# Mutating an antibody Fv against a cupin barrel protein

The binder covers a patch of loops and neighboring strand on a Cupin 2 conserved barrel domain-containing protein from unclassified Devosia. This surface mixes aromatic and aliphatic side chains, prolines and a few polar residues.

Target, possibly a single domain: MPKIDNSQPAGFDIPGVRFTPIASPSRGSSETGVWRARVEPGHEGVRHHMTREEIIVAVGGEGFVRTERGSEALKPGDAYAVPAFTEFELVAAPDVAFEVMVVLPVGGRAVVGSEPPFVPPWSA

Starting Fv: VH: QVQLVQSGAEVKKPGSSVKVSCKVSGGSLFFFAHNWVRQAPGQGLEWMGRIWLIIGEINYAQKFQGRVTITADESTSTAYMELSSLRSEDTAVYYCARIGFRGSDGIWGQGTMVTVSS VL: DIQMTQSPSSLSASVGDRVTITCQASQDIGDNLNWYQHKPGKAPNLLISDASRLQTGVPSRFSGSGSGTHFTFTISSLQPEDIATYYCQHYDDTSPITFGQGTKLEIK

The two are predicted to dock like this:
Amino acid sequence: MPKIDNSQPAGFDIPGVRFTPIASPSRGSSETGVWRARVEPGHEGVRHHMTREEIIVAVGGEGFVRTERGSEALKPGDAYAVPAFTEFELVAAPDVAFEVMVVLPVGGRAVVGSEPPFVPPWSA
Amino acid sequence: QVQLVQSGAEVKKPGSSVKVSCKVSGGSLFFFAHNWVRQAPGQGLEWMGRIWLIIGEINYAQKFQGRVTITADESTSTAYMELSSLRSEDTAVYYCARIGFRGSDGIWGQGTMVTVSS
Amino acid sequence: DIQMTQSPSSLSASVGDRVTITCQASQDIGDNLNWYQHKPGKAPNLLISDASRLQTGVPSRFSGSGSGTHFTFTISSLQPEDIATYYCQHYDDTSPITFGQGTKLEIK
């Protein structure tokens, strides 16, 4: 299928963060997953790691990728390659939402705290 | 800090139902599994079930299958456990907890005493 | 389902004693075992995860060891505040979670 039609919004809304699937096995891709994440002003995502490398591409607003080594600011157009098994979180600036596109290989799993690895529902 | 704050004590008659709430503050109801564990007087800890919203899983201990219903309301960051067809042996303290797989969370609510008396 | 059997079911010891509690799993569970302390009127308190990993803020007199089917929990020098019931707990990435029947520890 050459085009993935995302004209009908789908999303996973949690307090302070919205995830929107773009491409995944259930949405027409076989090897690469892509989704949007929007972190509301002054909010942050959950600290976690992935079992595969994850690329975060800033597309709107302003925010940070925070790791054990510190925080890296991203502006629209910047990207951050998060290595597998690296704890991180996305942090929005105080006054503006942080919007990213996220790229992860199909089959990549998230790990939060001490829970078992799982496939994020927006990448399934 | 993550806190799990439960609803207050209840006295119930046999055959009725009870619904215990567990409000999550300082943490995520969505990303972490939340477990329900009870302890009857003089007895050990007994796992009842778990909800893990992000993957859409709800699991029940076999003993409670058919009598327990675990739900969540993300807008209020609150998990619920409802136990129906109450009997006197259901008198217990009921806990909600983040137990975790690699054993690391160890975050428990304060407990809710449910007394079932005829 | 996996059964967890603790030994002893109760024990009485003096302040300063070394206390040992064991837990047997009905099948190999690797190191997927936690130890909890539960005092009356309080929520259970996680002391040790993954058979041997001491939790933050837990005194170093507590320790755990073992893998497979046999696990040991030790208090190196018993203190008065250690009066509690202790539970081993098996976990995995699915249901069910299983607790041992508990060991009630008293001070002589």
């Amino acid at each position: 299928m050459p085009k993935i039609d995302n004209s009908q919004p789908a999303g996973f809304d949690i307090p302070g963060v919205r995830f929107t699937p773009i491409a995944s096995p259930s949405r027409g891709s076989s090897e690469t997953g892509v989704w949007r994440a929007r972190v509301e002003p002054g909010h942050e995502g959950v600290r976690h790691h992935m079992t595969r490398e994850e690329i975060i591409v800033a597309v709107g607003g302003e925010g940070f990728v925070r790791t054990e080594r510190g925080s890296e600011a991203l502006k629209p157009g910047d990207a951050y390659a998060v290595p597998a098994f690296t704890e991180f979180e996305l942090v929005a600036a105080p006054d503006v939402a942080f919007e990213v596109m996220v790229v992860l290989p199909v089959g990549g799993r998230a790990v939060v705290g001490s829970e078992p690895p799982f496939v994020p529902p927006w990448s399934a | 800090q993550v806190q799990l704050v439960q609803s207050g004590a209840e006295v119930k008659k046999p055959g009725s139902s009870v619904k215990v709430s567990c409000k999550v503050s300082g943490g995520s109801l969505f990303f972490f599994a939340h477990n329900w564990v009870r302890q009857a007087p003089g007895q050990g800890l007994e796992w009842m079930g778990r909800i893990w919203l992000i993957i859409g899983e709800i699991n029940y201990a076999q003993k409670f299958q058919g009598r327990v219903t675990i739900t969540a309301d993300e807008s209020t960051s609150t998990a619920y456990m409802e136990l129906s067809s109450l009997r006197s042996e259901d008198t217990a303290v009921y806990y909600c907890a983040r137990i975790g797989f690699r054993g690391s969370d160890g975050i428990w609510g304060q407990g809710t005493m449910v007394t079932v008396s005829s | 389902d996996i059964q967890m059997t603790q030994s002893p079911s109760s024990l009485s010891a003096s302040v300063g004693d070394r206390v040992t509690i064991t837990c047997q799993a009905s099948q190999d569970i690797g190191d997927n075992l936690n130890w909890y302390q539960h005092k009356p009127g309080k929520a259970p308190n996680l002391l040790i995860s993954d058979a041997s990993r001491l939790q933050t803020g837990v005194p170093s007199r507590f320790s755990g060891s073992g893998s497979g089917t046999h696990f040991t929990f030790t208090i190196s020098s018993l203190q008065p505040e250690d009066i509690a019931t202790y539970y081993c707990q098996h976990y995995d990435d699915t249901s069910p979670i299983t607790f041992g029947q508990g060991t009630k520890l008293e001070i002589k």

Structures and outcomes alike are computed predictions, not measurements. Numbering is sequential along each chain, with binder residues marked VH or VL. Each mutant is made from, and compared with, the best so far, called the working design.

## VH I54L

VH I54L is predicted to be strongly unfavorable for binding. In CDR-H2, isoleucine rests against target F118, P121 and W122; with leucine, the complex cannot be modelled reliably. The two are equal in size, so branching near the backbone may matter here.

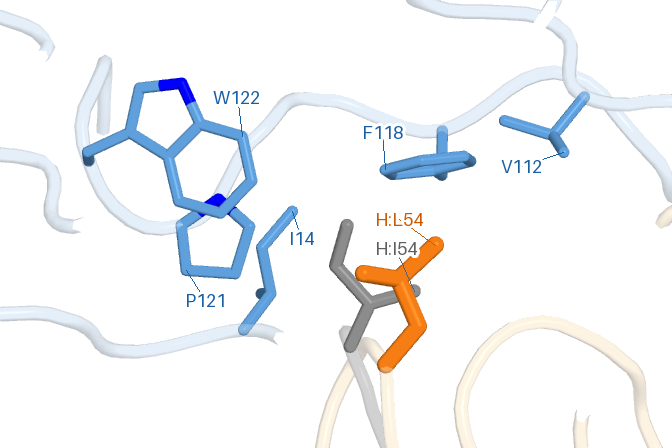
VH I54L near target F118, P121 and W122, with the old side chain gray, the new one orange and target residues blue. Only one of the repeated predictions is pictured each time, with dashes for its possible hydrogen bonds; the discussion ignores those that don't recur across predictions.

## VH F32I

VH F32I reads as a large loss in predicted affinity. This CDR-H1 phenylalanine lies against target V46 and V112, and the mutant has no dependable binding geometry. A short, branched chain may be unable to replace the flat ring.

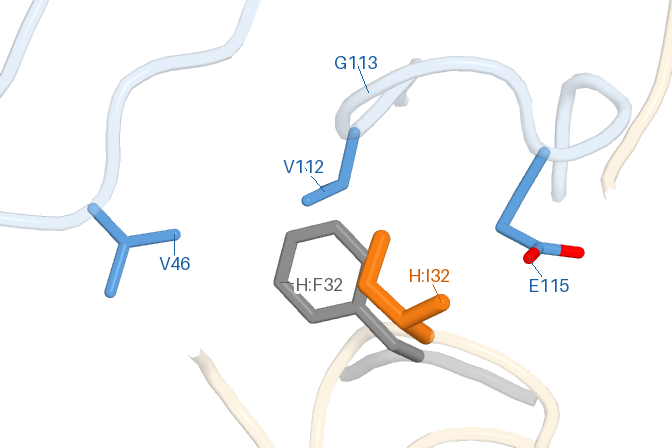
VH F32I beside target V46, V112, G113 and E115.

## VH W52D

For VH W52D, the computed change in binding is a large decrease. The CDR-H2 tryptophan covers target E115, P116 and F118, whereas aspartate leaves the Fv's placement uncertain. Losing a broad ring probably hurts, and a negative charge near E115 may add to the cost.

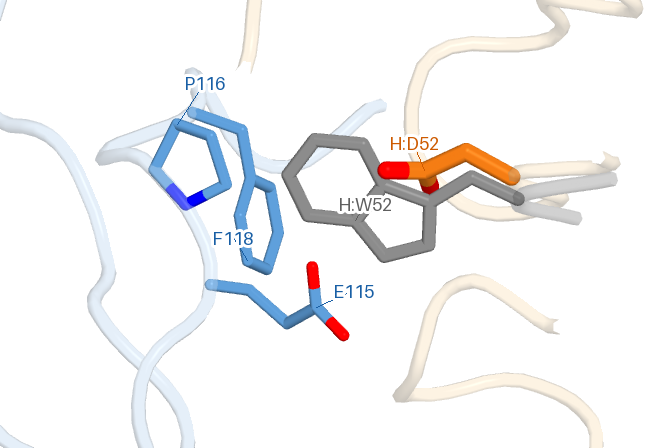
VH W52D, laid onto the earlier design's pose, with target E115, P116 and F118.

## VH F32M

The model finds VH F32M highly unfavorable. Methionine is hydrophobic and flexible, yet no convincing complex emerges. As with isoleucine, nonpolar character alone seems insufficient against target V46 and V112.

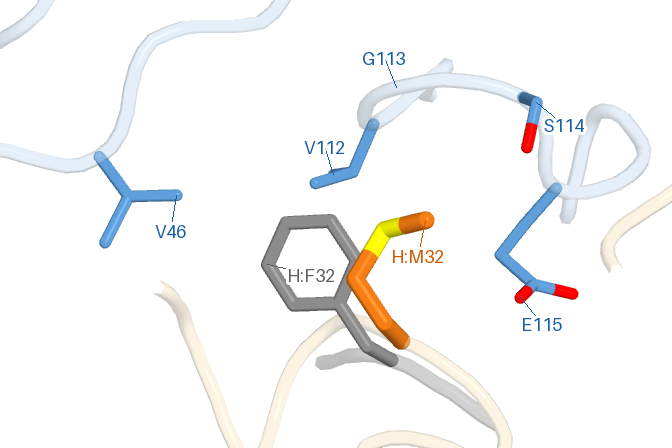
VH F32M near target V46, V112 and G113 to E115.

## VH I54V and VH F101Y

VH I54V with VH F101Y gives a predicted gain in affinity. Valine keeps isoleucine's branching and its contacts with target F118, P121 and W122. In CDR-H3, tyrosine preserves the packing on target E115 and P116 and the main-chain hydrogen bond with target S114, and adds a second backbone bond to that serine. Either mutation could be responsible, and both enter the working design.

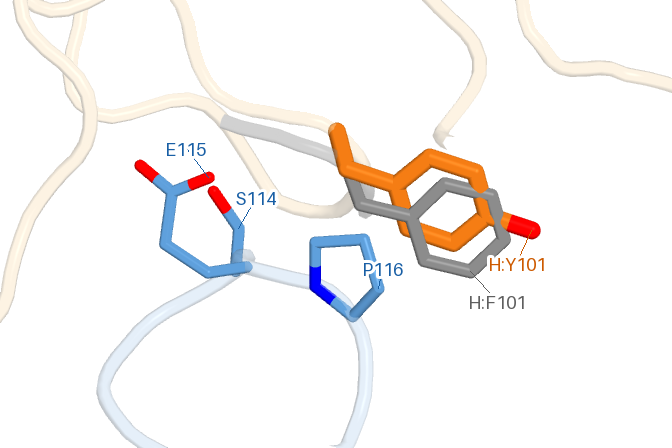
VH F101Y with target S114, E115 and P116.

## VH D105E

VH D105E makes essentially no difference to predicted binding. The CDR-H3 aspartate sits near the like charge of target E115, while glutamate makes no lasting contact. Any relief may be offset as VH Y101 loses its extra bond to target S114. Aspartate stays.

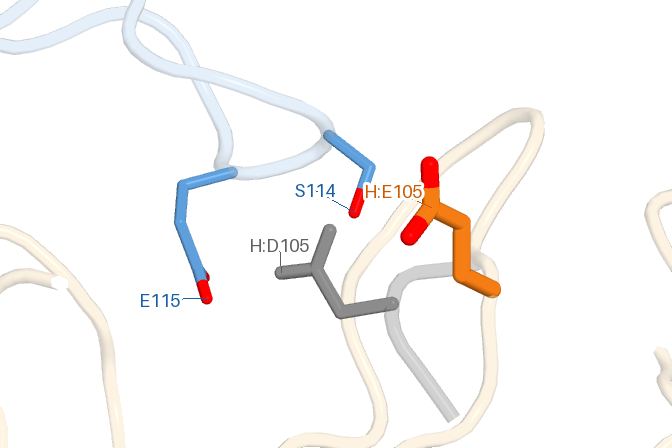
VH D105E near target S114 and E115.

## VH F30Y

VH F30Y is favorable for modelled binding and joins the working design. Both rings lie against target I14 and W122, and VH Y101 gives up its extra bond to target S114, so the contacts do not explain the gain. Tyrosine may suit a partly exposed site, retaining the ring while offering water a hydroxyl.

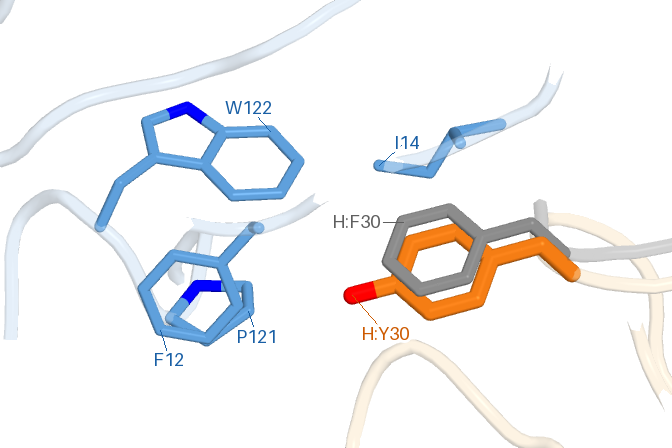
VH F30Y among target F12, I14, P121 and W122.

## VH I99K and VL D93H

VH I99K with VL D93H probably loses affinity, according to the model. Lysine reaches target S114, which isoleucine did not steadily touch, and the CDR-L3 histidine meets target P116 as aspartate did. However, VH Y101 loses its hold on target S114, E115 and P116. A displaced CDR-H3 could explain the loss, though neither mutation is isolated.

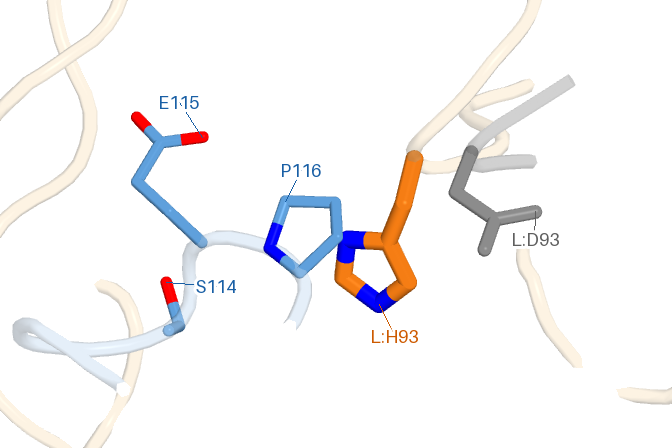
VL D93H with target S114, E115 and P116.

## VH W52S and VH Y101F

Computed binding decreases sharply for VH W52S with VH Y101F, and no trustworthy complex is found. Both original rings pack against target E115 and P116. Phenylalanine made those contacts in the starting design, so loss of the tryptophan is the likelier cause, although the pair cannot prove it.

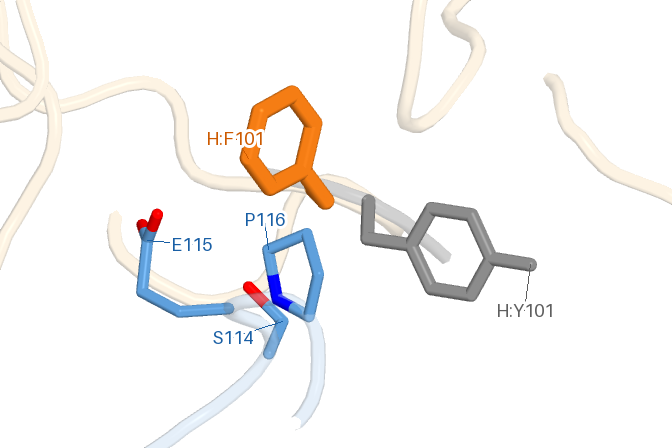
VH Y101F beside target S114, E115 and P116.

## VH F32Y and VH V54I

Together, VH F32Y and VH V54I are predicted to be very unfavorable. In the current model VH F32 touches target V112 and G113; tyrosine keeps only V112. Isoleucine adds target W122 to valine's contacts with F118 and P121, but VH F31 loses target F118. Since isoleucine was accommodated earlier, the hydroxyl at VH 32 is a plausible, unconfirmed culprit.

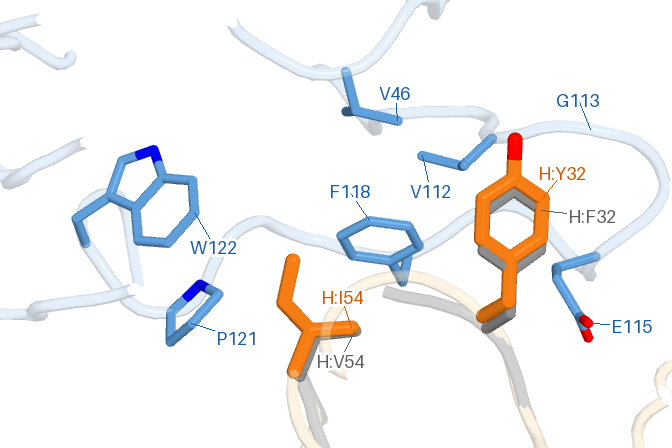
VH F32Y and VH V54I with target V46, V112, G113, E115, F118, P121 and W122.

## VH R102F

The prediction for VH R102F is a loss in affinity. This CDR-H3 arginine forms a backbone-to-backbone hydrogen bond with target S114, and phenylalanine makes no steady contact. Both have the same backbone groups, so the side chain presumably influences how the loop sits.

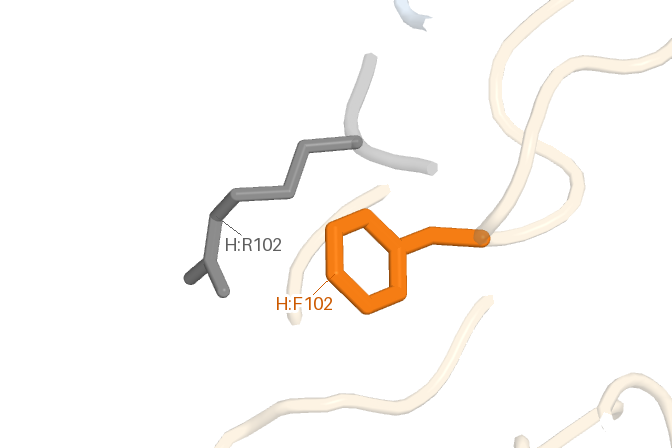
VH R102F, with the old binder laid onto the new pose and no target residue close enough to draw.

## VH Y30K and VH A33G

With VH Y30K and VH A33G, modelled binding drops steeply. Lysine retains target I14 but loses W122. Glycine keeps alanine's backbone hydrogen bond to target E115, and VH R50 gains a salt bridge to that glutamate. The new bridge apparently cannot make up for the missing ring, a looser CDR-H1, or both.

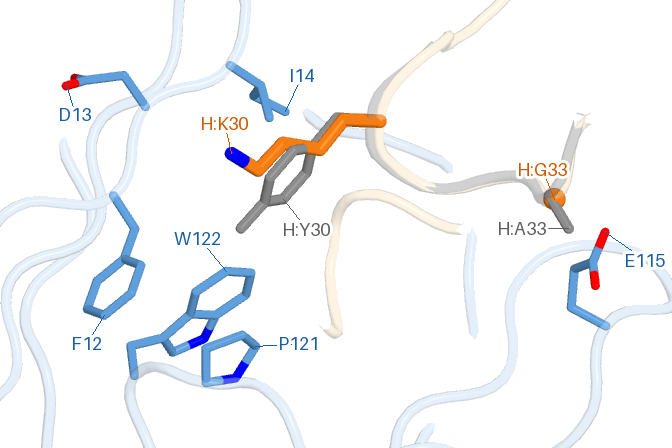
VH Y30K and VH A33G near target F12, D13, I14, E115, P121 and W122.

## VH Y30L and VH G100D

VH Y30L with VH G100D is markedly unfavorable in the model. Leucine still reaches target I14 and W122. Glycine grazes target S114 and E115, aspartate only S114, and although VH R102 now packs against that serine, VH Y101 loses all its contacts. An acid near E115 may distort CDR-H3, but leucine could also contribute.

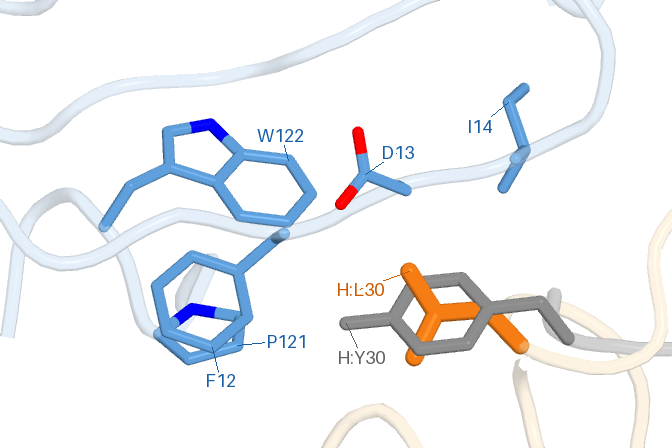
VH Y30L with target F12, D13, I14, P121 and W122.

## VH Y30A

VH Y30A reads as a loss in predicted affinity. Alanine only brushes target I14 and no longer reaches W122. This single mutation supports the inference that a large side chain is needed to span the two.

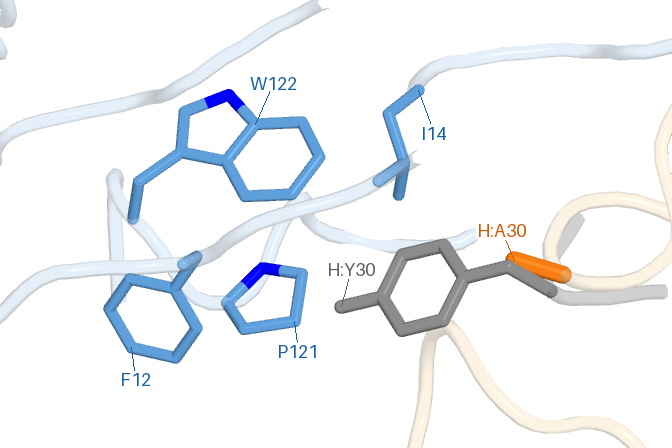
VH Y30A near target F12, I14, P121 and W122.

## VH D105F

The computed effect of VH D105F on binding is a large decrease. Neither residue steadily touches the target here, so contacts offer no explanation. Since glutamate was tolerated, an acidic side chain may help maintain the shape of CDR-H3.

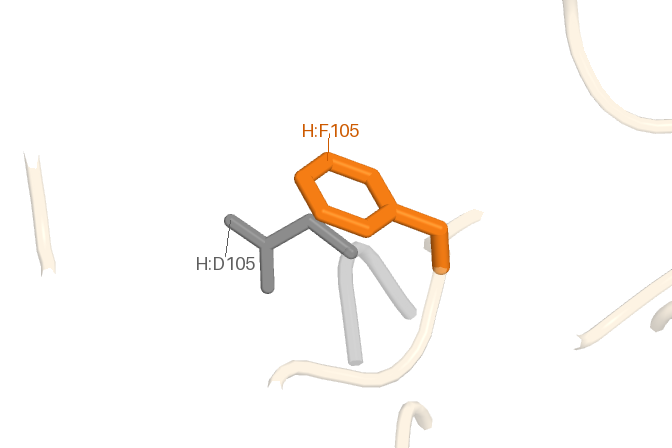
VH D105F, with no target residue close enough to draw.

## VH A33P and VH G103K

VH A33P with VH G103K is predicted to be severely unfavorable, leaving no reliable complex. Proline has no amide hydrogen and may break alanine's backbone bond to target E115. Lysine adds bulk and charge where glycine skims target S114. Either could be responsible.

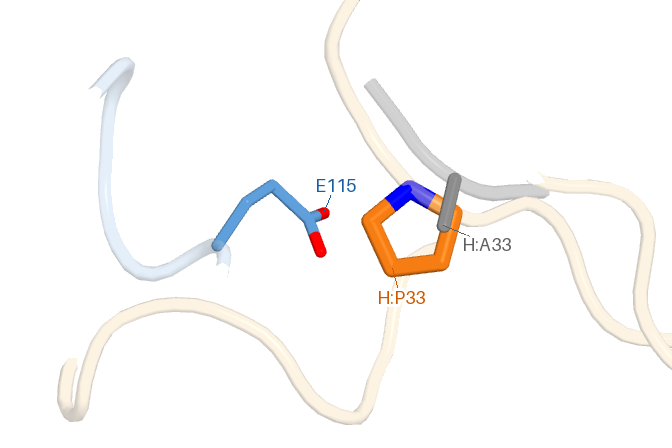
VH A33P, laid onto the earlier design's pose, beside target E115.

## The resulting design

The best design carries VH F30Y, I54V and F101Y. Its predicted binding is far better than the starting Fv's, with moderate confidence in the interface.

Final Fv: VH: QVQLVQSGAEVKKPGSSVKVSCKVSGGSLYFFAHNWVRQAPGQGLEWMGRIWLVIGEINYAQKFQGRVTITADESTSTAYMELSSLRSEDTAVYYCARIGYRGSDGIWGQGTMVTVSS VL: DIQMTQSPSSLSASVGDRVTITCQASQDIGDNLNWYQHKPGKAPNLLISDASRLQTGVPSRFSGSGSGTHFTFTISSLQPEDIATYYCQHYDDTSPITFGQGTKLEIK

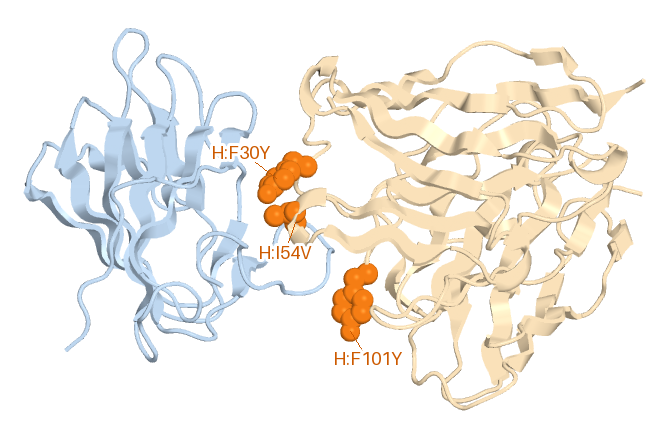
The final complex, with the target pale blue, the binder pale orange and side chains that differ from the start as orange spheres.

## What this target wants

The predictions favor aromatic rings over the target's nonpolar patch: tyrosine at VH 30 against target I14 and W122, phenylalanine at VH 32 against target V112 and G113, and tryptophan at VH 52 across target E115, P116 and F118. VH 54 suits a β-branched residue, with valine in the best design. VH F31, VH I55 and VL D93 complete the packing, though none is mutated alone.

Along target S114 to P116, the models favor backbone hydrogen bonds from VH A33, Y101 and R102, with the VH Y101 ring against E115 and P116. They disfavor replacing the key rings with nonaromatic residues, leucine at VH 54, and phenylalanine at VH 102 or 105. Paired mutants also counsel caution with tyrosine at VH 32, proline or glycine at VH 33, and new charges within CDR-H3.